# A Minibinder on the Tryptophan Loop of a Bacterial Phosphoesterase

The landmark of this binding site is a tryptophan, the only one in the target. It sits in a loop, followed directly by a glycine, a serine and a proline, and it offers a binder a broad aromatic surface with a polar ring nitrogen at its edge. The target is a phosphoesterase from a Deltaproteobacteria bacterium, one of a large class of enzymes that cleave phosphate ester bonds; the sequence used may be a single domain of it. The binder is a minibinder of 75 residues.

Target sequence: MKKLGVISDTHLRDSNELTETIAQTYFHDADLIIHAGDMVTLDLLNCFNSLGRNVVGVCGNMDLPDVQNACPVSRTITVEDLRIGVIHGWGSPDGIRNRIRATFKDIDIIIYGHTHQAYAAYEAGIYFFNPGSPTDSRFTSANSIGIIRINGQNMEGKIISL

Starting binder sequence: NEEEYKRIARRLNKLFKDKAYVVVKDGAIRVYNRKTGRLLFSISYAQYDVIKEAEKDEGSVLEWIAYDITYYLKQ

The two are predicted to dock like this:
């Protein structure tokens, strides 16, 4: 069984007490942390790495050039028996999942961000997972992160309110 | 390709005249707030190409970028 820590749309130039708490409390035992974009700088990823966490990311449209150079637009990773696509997303929330699914083939899970709206559900055979944003002060009732647990072909996604 | 990126930038500049400024530079489409001079966001050529392949249509890509410009001008 593998535990994935899922975070997106952090919009922080510098790591802070919140990001350290997330790493130490919620992602403490995560086998991999996935950032779905809009981190702004590499500082957050560097912070997770310095705390001994394996982390990968994709770039979003608010990310600065150093993130755009270091993080791909999309990733496909295999965890146990499941294939996971990661992409930030683009455009209006309306229809976003149809747009992003078109970027992947033969995928089981799509992790995305962009909308700052947590989402965890199957649509047409694909599990879509958006962890929301842990820092978006405009929608304080929607601040969240995510956990995905994978065991073989089985998975469970959970949105954690902060 | 470079020709398409520049065409998209020109169309966005017409749409957003006094509000945003769009430049193709250093492998990216960069969008600035015209009044403040701040960078709103940047779309690398790689990001553009992935999205264009998914959308298939340049007009849809233009609509996506215009939506984001409108959103970030309000931030």
């Amino acid at each position: 069984m593998k535990k994935l820590g899922v975070i997106s749309d952090t919009h922080l130039r510098d790591s802070n007490e919140l990001t350290e708490t997330i790493a130490q409390t919620y992602f403490h035992d995560a086998d991999l942390i996935i950032h779905a974009g809009d981190m702004v700088t590499l500082d957050l990823l560097n912070c997770f790495n310095s705390l001994g966490r394996n982390v990968v990311g994709v770039c979003g449209n608010m990310d600065l050039p150093d993130v755009q150079n270091a993080c791909p637009v999309s990733r496909t990773i295999t965890v146990e028996d499941l294939r996971i696509g990661v992409i930030h997303g683009w455009g209006s929330p309306d229809g976003i999942r149809n747009r992003i699914r078109a970027t992947f083939k033969d995928i089981d899970i799509i992790i995305y961000g962009h909308t700052h709206q947590a989402y965890a559900a199957y649509e047409a055979g694909i599990y879509f997972f958006n962890p929301g944003s842990p820092t978006d002060s405009r929608f304080t009732s929607a601040n969240s992160i995510g956990i995905i647990r994978i065991n073989g072909q089985n998975m469970e996604g959970k949105i954690i309110s902060l | 390709n470079e020709e398409e990126y520049k065409r998209i930038a020109r169309r966005l500049n017409k749409l957003f005249k006094d509000k945003a400024y769009v430049v193709v530079k250093d492998g990216a489409i960069r969008v600035y707030n015209r009044k403040t001079g701040r960078l709103l966001f940047s779309i690398s050529y790689a990001q553009y190409d992935v999205i264009k392949e998914a959308e298939k249509d340049e007009g849809s890509v233009l609509e996506w970028i215009a939506y984001d410009i409108t959103y970030y001008l309000k931030q």

Every structure and every outcome below was computed, not measured at the bench.

In the starting model, the target's tryptophan, W90, met helix 2 and helix 3 of the binder. Binder residues I51, A54 and W64 packed against it, and binder E55 hydrogen-bonded to it. Binder Y67 covered the neighboring G91, S92 and P93. A second patch of the target, the loop containing C59, G60, N61 and M62, faced strand 3 of the binder and parts of both helices. In each trial, one or two replacements were made in the best design so far, called here the parent sequence.

## Strand 3 and helix 2 beside N61 and V73

The first trial made the replacement F to Y at position 41, on strand 3, and predicted binding improved by a large margin. F41 had packed against target N61, and Y41 did the same. The new hydroxyl formed no recorded hydrogen bond of its own, but a polar group may simply suit the surroundings of a polar asparagine better than a bare ring. Other contacts appeared as well: binder S42 hydrogen-bonded to Q68, binder D68 to H114, and binder Y71 packed on F139. Y41 was carried forward into the parent sequence.

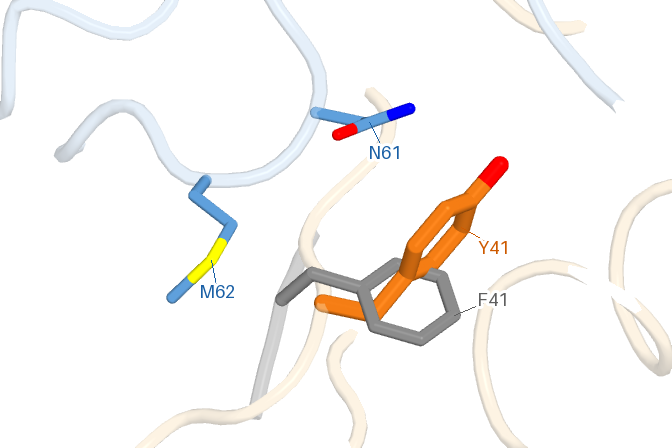
The replacement F to Y at position 41, with the old side chain in gray, the new one in orange and target residues N61 and M62 in blue. Throughout, dashed lines are the polar contacts of just the one model drawn; some don't hold up in repeat predictions, and the text doesn't count them.

Next came Q to F at position 47, on helix 2; set against the parent sequence, it was predicted to be worse. Q47 had packed on target C59 and V73 while its side chain hydrogen-bonded to the backbone of G60 and also to Q68. F47 packed on G60 and V73 but made neither hydrogen bond. A phenyl ring cannot replace the polar amide, which probably accounts for the loss. The parent sequence kept Q47.

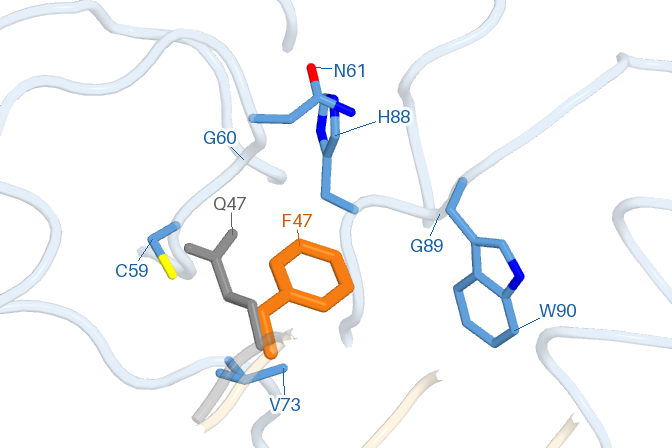
The replacement Q to F at position 47, near target residues C59, G60, N61, V73, H88, G89 and W90.

## From W90 and M62 to the outer loops

The following trial paired E to M at position 55, on helix 2, with Y to V at position 72, on helix 3. Together they were expected to weaken the complex severely. E55 had hydrogen-bonded to target W90; M55 packed on W90 and R99 instead. Y72 had hydrogen-bonded to N61 and packed on M62, and V72 kept only the packing. Binder Q47 also lost its hydrogen bond to Q68. Both new side chains are nonpolar and cannot hydrogen-bond, a likely part of the problem, but this trial cannot divide the blame between them. Neither was kept.

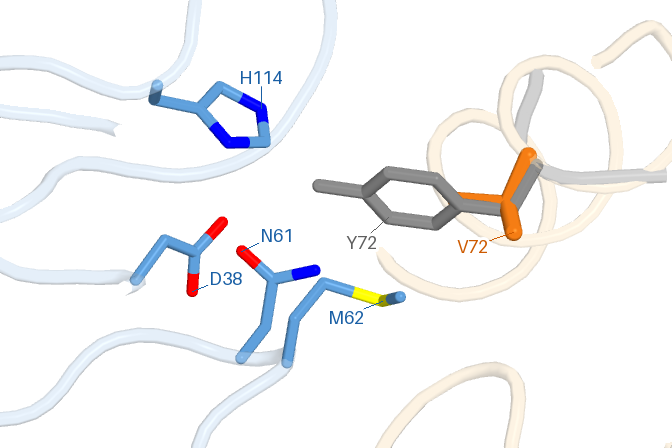
The replacement Y to V at position 72, near target residues D38, N61, M62 and H114.

For predicted binding to the target, G to N at position 37, in a loop of the binder, was inconsequential. Neither G37 nor N37 had a lasting contact with the target, so a larger, polar side chain had little there to help or disturb. Binder Y71 no longer packed on F139 in this model, yet the overall prediction hardly moved. The parent sequence stayed as it was.

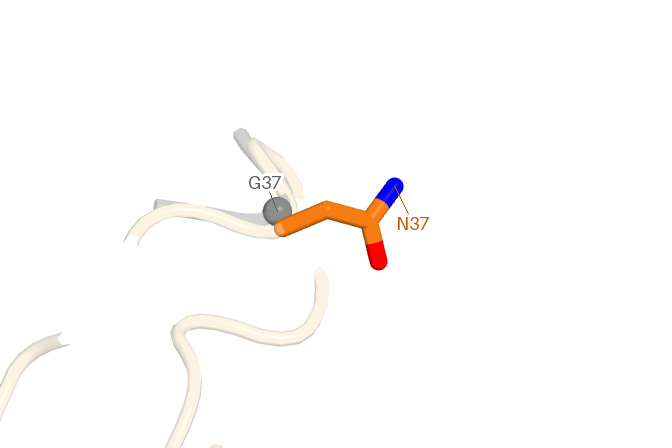
The replacement G to N at position 37, which has no target residue close enough to be drawn.

The next trial tested K to R at position 25, on strand 1, and predicted binding held. This position too lay away from the target, with no lasting contact before or after. Lysine and arginine are both long and positively charged, so the exchange was mild as well as remote. The packing of Y71 on F139 was again absent, without a visible penalty. K25 remained.

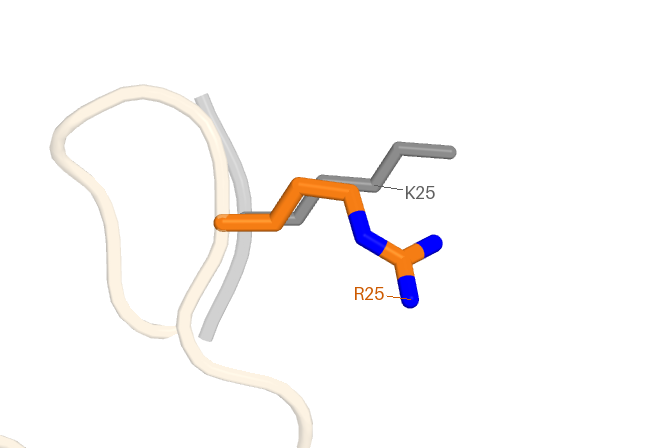
The replacement K to R at position 25, which has no target residue close enough to be drawn.

## Helix 3 from N61 to F139

Two replacements were then made together: I to E at position 43, on strand 3, and D to Q at position 68, on helix 3. Compared with the parent sequence, the pair was predicted to be far worse. I43 had made only marginal contact with target Q68, and E43 made none that lasted. D68 had hydrogen-bonded through its side chain to the backbone of G91 and also to H114; Q68 of the binder merely grazed N61. The whole binder shifted in the model. W64 moved onto N61, while S42 lost its backbone pairing with N61 and Q47 lost both its packing on C59 and its bond to the backbone of G60. Losing the acidic group at position 68 may have mattered most, since it held the clearer contacts, but the two changes were never separated. Both were dropped.

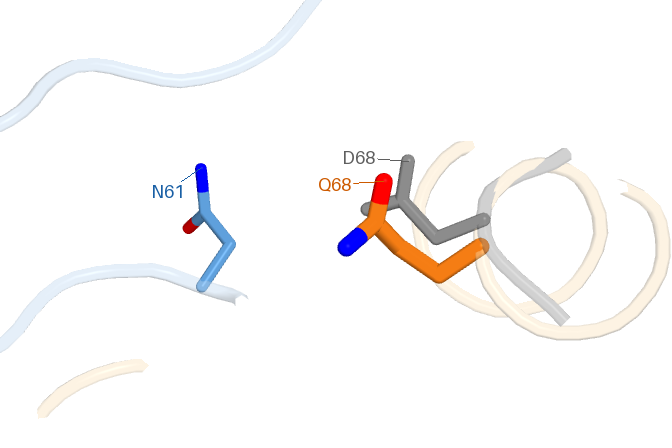
The replacement D to Q at position 68, with the old binder laid onto the new pose, near target residue N61.

Y to F at position 71, further along helix 3, was expected to leave the complex with the target unchanged. Y71 had packed on target F139, and F71 packed on both F139 and R138. The two side chains differ only by a hydroxyl, and the aromatic ring appears to be the part in use here. With no predicted gain, the parent sequence kept Y71.

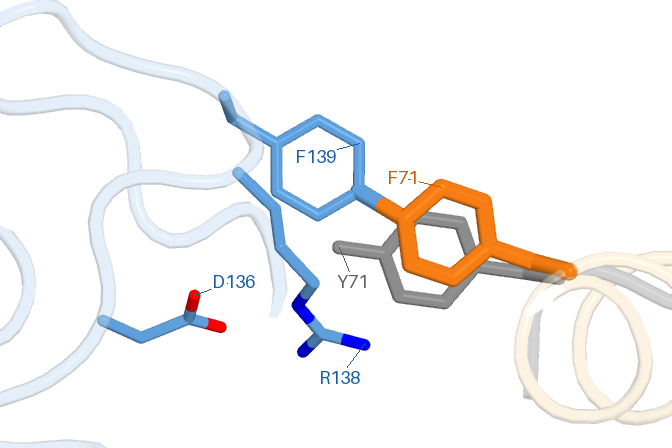
The replacement Y to F at position 71, near target residues D136, R138 and F139.

## Both helices around W90 and G91

For predicted binding, E to Q at position 55 was seriously harmful, this time as a lone replacement. E55 had hydrogen-bonded to target W90, whereas Q55 had only fleeting contact with W90 and R99. Glutamine is nearly the same size as glutamate and is still polar, so the missing negative charge is the natural suspect, especially with the positively charged R99 nearby. Q47 also lost its hydrogen bond to Q68. E55 stayed in place.

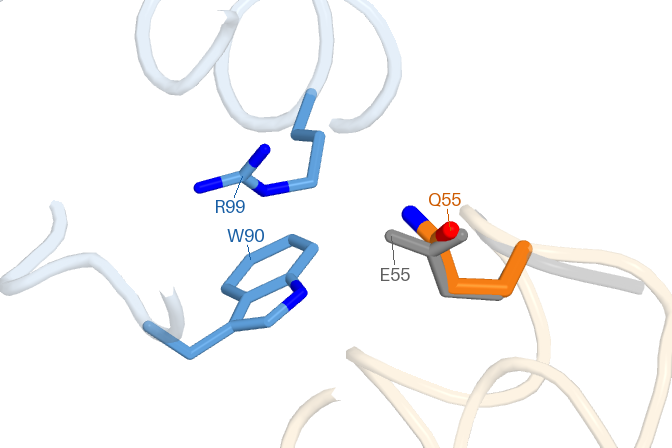
The replacement E to Q at position 55, near target residues W90 and R99.

Y to L at position 67, on helix 3, came next, and predicted binding worsened greatly. The ring of Y67 had rested on target G91, S92 and P93; L67 made no lasting contact with any of them. Leucine is smaller and has no flat aromatic face, so it probably could not cover the same stretch of loop. Neighboring contacts suffered too: D68 lost its bond to the backbone of G91 and Y72 its bond to N61, while binder R30 gained packing on P65. Y67 was retained.

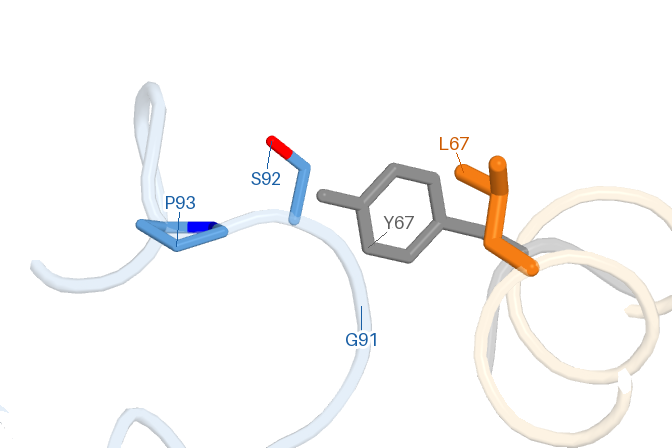
The replacement Y to L at position 67, near target residues G91, S92 and P93.

Measured against the parent sequence, A to N at position 54, on helix 2, was predicted to be equivalent. A54 had packed on target W90. N54 still did, and it added a hydrogen bond to T103. That extra bond might have been expected to help, but a polar side chain gives up contacts with water when it is buried, which may have canceled the benefit. Y71 also lost its packing on F139. The parent sequence kept A54.

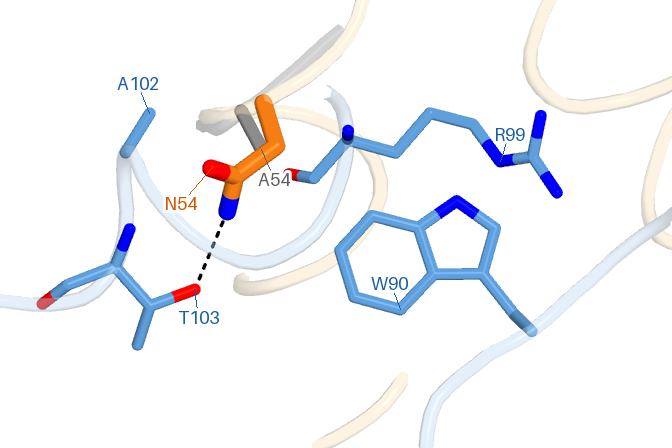
The replacement A to N at position 54, near target residues W90, R99, A102 and T103.

A to D at position 46, also on helix 2, was expected to leave the complex unchanged. Both A46 and D46 did no more than skim target V73. With so little contact at stake, even the introduction of a negative charge seems to have had no appreciable effect. A46 remained.

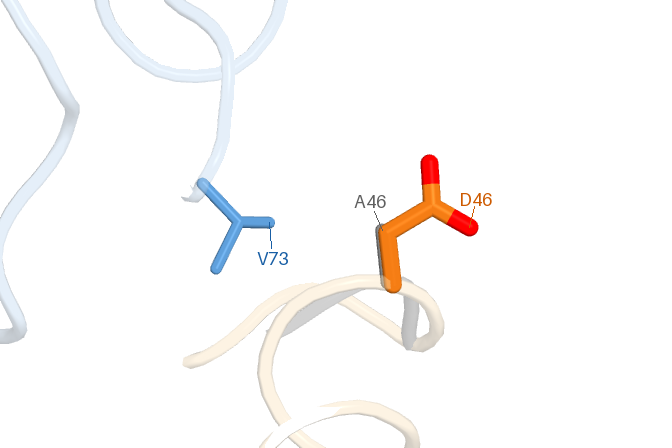
The replacement A to D at position 46, near target residue V73.

The next trial combined S to T at position 44, on strand 3, with W to K at position 64, on helix 3. For predicted binding to the target, the pair was beneficial. S44 had only just reached target Q68, and T44 packed against it, plausibly because of its additional methyl group. W64 had packed on W90, G91, S92 and R99; K64 kept all of these but S92, although it placed a positive charge close to that of R99. Q47 lost its hydrogen bond to Q68. These contacts do not fully explain the gain, and nothing shows which replacement earned it. T44 and K64 both joined Y41 in the parent sequence.

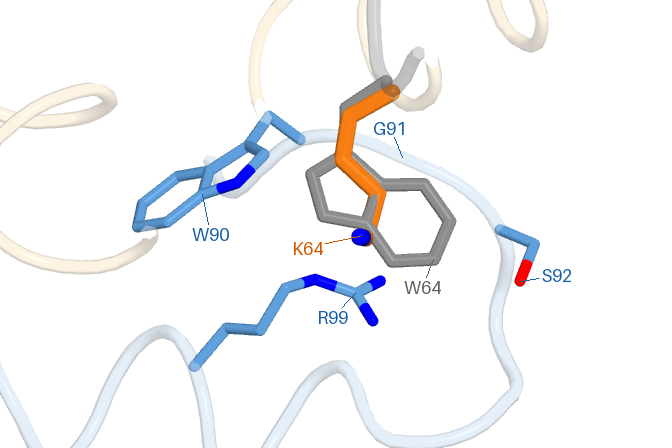
The replacement W to K at position 64, near target residues W90, G91, S92 and R99.

## The M62 loop and the margins of the site

I to T at position 43 was tried in the new parent sequence, and predicted binding held. I43 had packed on target N61, while T43 made only slight contact with Q68. Elsewhere, L39 gained packing on M62 and Q75 on R138, but Y72 lost its hydrogen bond to N61. These mixed changes may have balanced out. I43 stayed.

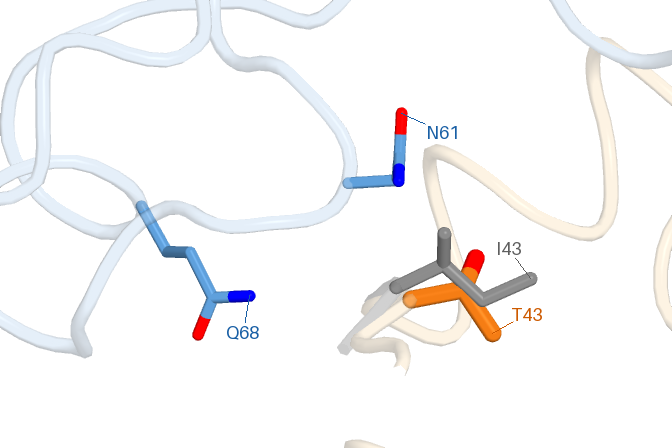
The replacement I to T at position 43, near target residues N61 and Q68.

Then E to F at position 55 was combined with Q to R at position 75, in the loop at the end of the chain. Relative to the parent sequence, the pair was predicted to be far worse. E55 had hydrogen-bonded to target W90, and Q75 had lightly touched R138. For the altered binder, the modelling settled on no trustworthy arrangement, so the new contacts cannot be read. Phenylalanine lacks the charge of E55, and an arginine near R138 would bring like charges together; either could have contributed. Both replacements were discarded.

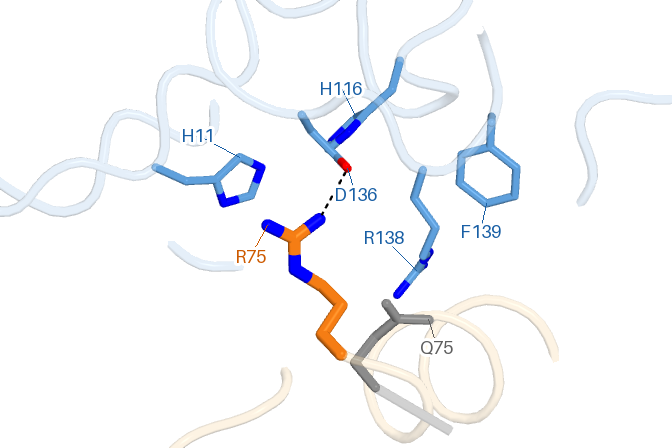
The replacement Q to R at position 75, near target residues H11, H116, D136, R138 and F139.

L to F at position 39, in the loop before strand 3, was expected to leave the complex unchanged. L39 had lain at the fringe of target M62, D63 and L64, and the larger F39 packed squarely on M62. Other contacts were traded: the backbone of S42 hydrogen-bonded to N61 and Y72 bonded to D38, but Y72 lost its bond to N61, I43 its packing on N61 and Q47 its packing on C59. The added hydrophobic surface was probably offset by those losses. L39 was kept.

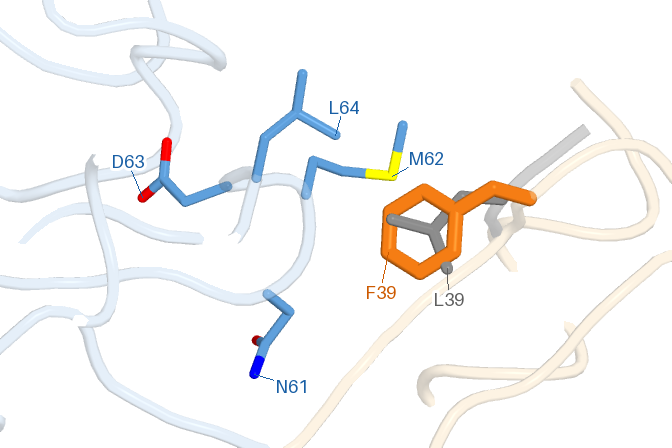
The replacement L to F at position 39, near target residues N61, M62, D63 and L64.

For predicted binding, R to S at position 38, in the same loop, was inconsequential. Neither side chain had a lasting contact with the target, so removing a long, positively charged group cost nothing noticeable. R38 remained.

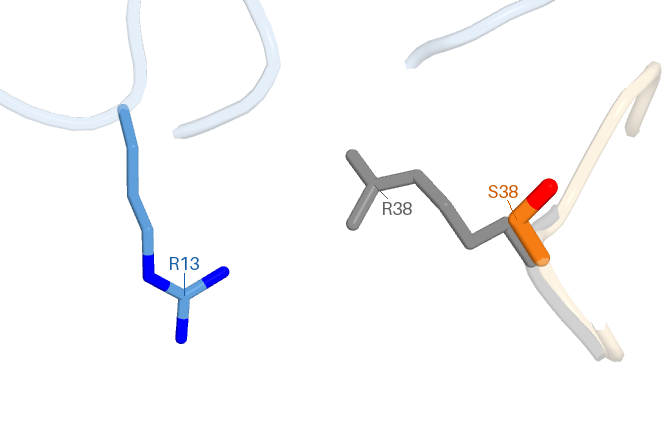
The replacement R to S at position 38, near target residue R13.

Another trial joined L to I at position 39 with V to T at position 50, on helix 2, and predicted binding held. I39 touched target M62 and L64 as lightly as L39 had, without reaching D63. V50 had packed on V73 and T103, while T50 packed on V73 alone. Each new side chain is close in size to the old one, which may be why the pair was tolerated, though small opposing effects cannot be excluded. The parent sequence did not change.

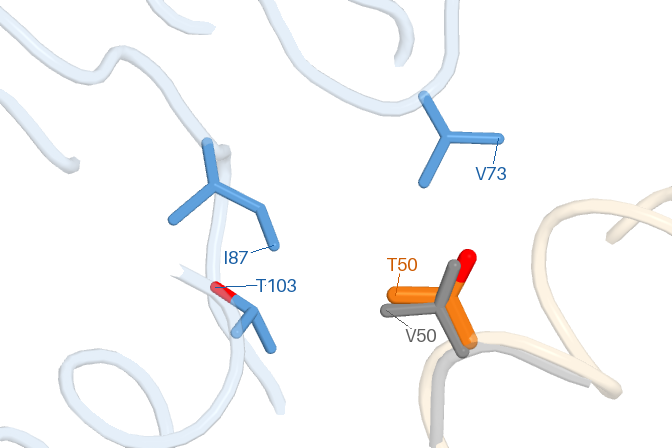
The replacement V to T at position 50, near target residues V73, I87 and T103.

## The final design

The best design was therefore the starting sequence with Y41, T44 and K64, and it was predicted to bind far better than the start.

Final binder sequence: NEEEYKRIARRLNKLFKDKAYVVVKDGAIRVYNRKTGRLLYSITYAQYDVIKEAEKDEGSVLEKIAYDITYYLKQ

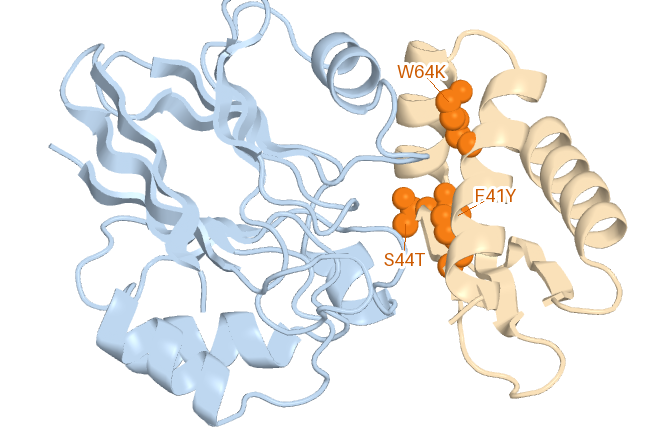
The whole final complex, with the target in pale blue, the binder in pale orange and the side chains that differ from the start shown as orange spheres.

## What this target wants from a binder

The predictions favor a binder that treats W90 and its loop as the center of the site. Position 55 needs glutamate: glutamine alone was heavily penalized, and methionine and phenylalanine failed in combinations. Position 67 favors a tyrosine spread over G91, S92 and P93, and leucine is to be avoided. Position 47 suits glutamine, whose polar side chain serves the C59 and G60 loop better than a phenyl ring.

Beside N61, tyrosine at position 41 was strongly preferred to phenylalanine. Aspartate at position 68 and tyrosine at position 72 look valuable for their hydrogen bonds, but each was replaced only alongside another residue. Threonine at 44 and lysine at 64 are favored as a pair, with their separate contributions unknown.

Other positions were more forgiving. An aromatic ring sufficed at 71, position 54 accepted alanine or asparagine, and position 43 accepted isoleucine or threonine. Position 39 tolerated phenylalanine, and its change to isoleucine was tolerated together with threonine at 50. Changes at 25, 37, 38 and 46, which had little or no contact with the target, made no clear difference. The predictions thus favor protecting the charge at 55 and the ring at 67 before adjusting the margins.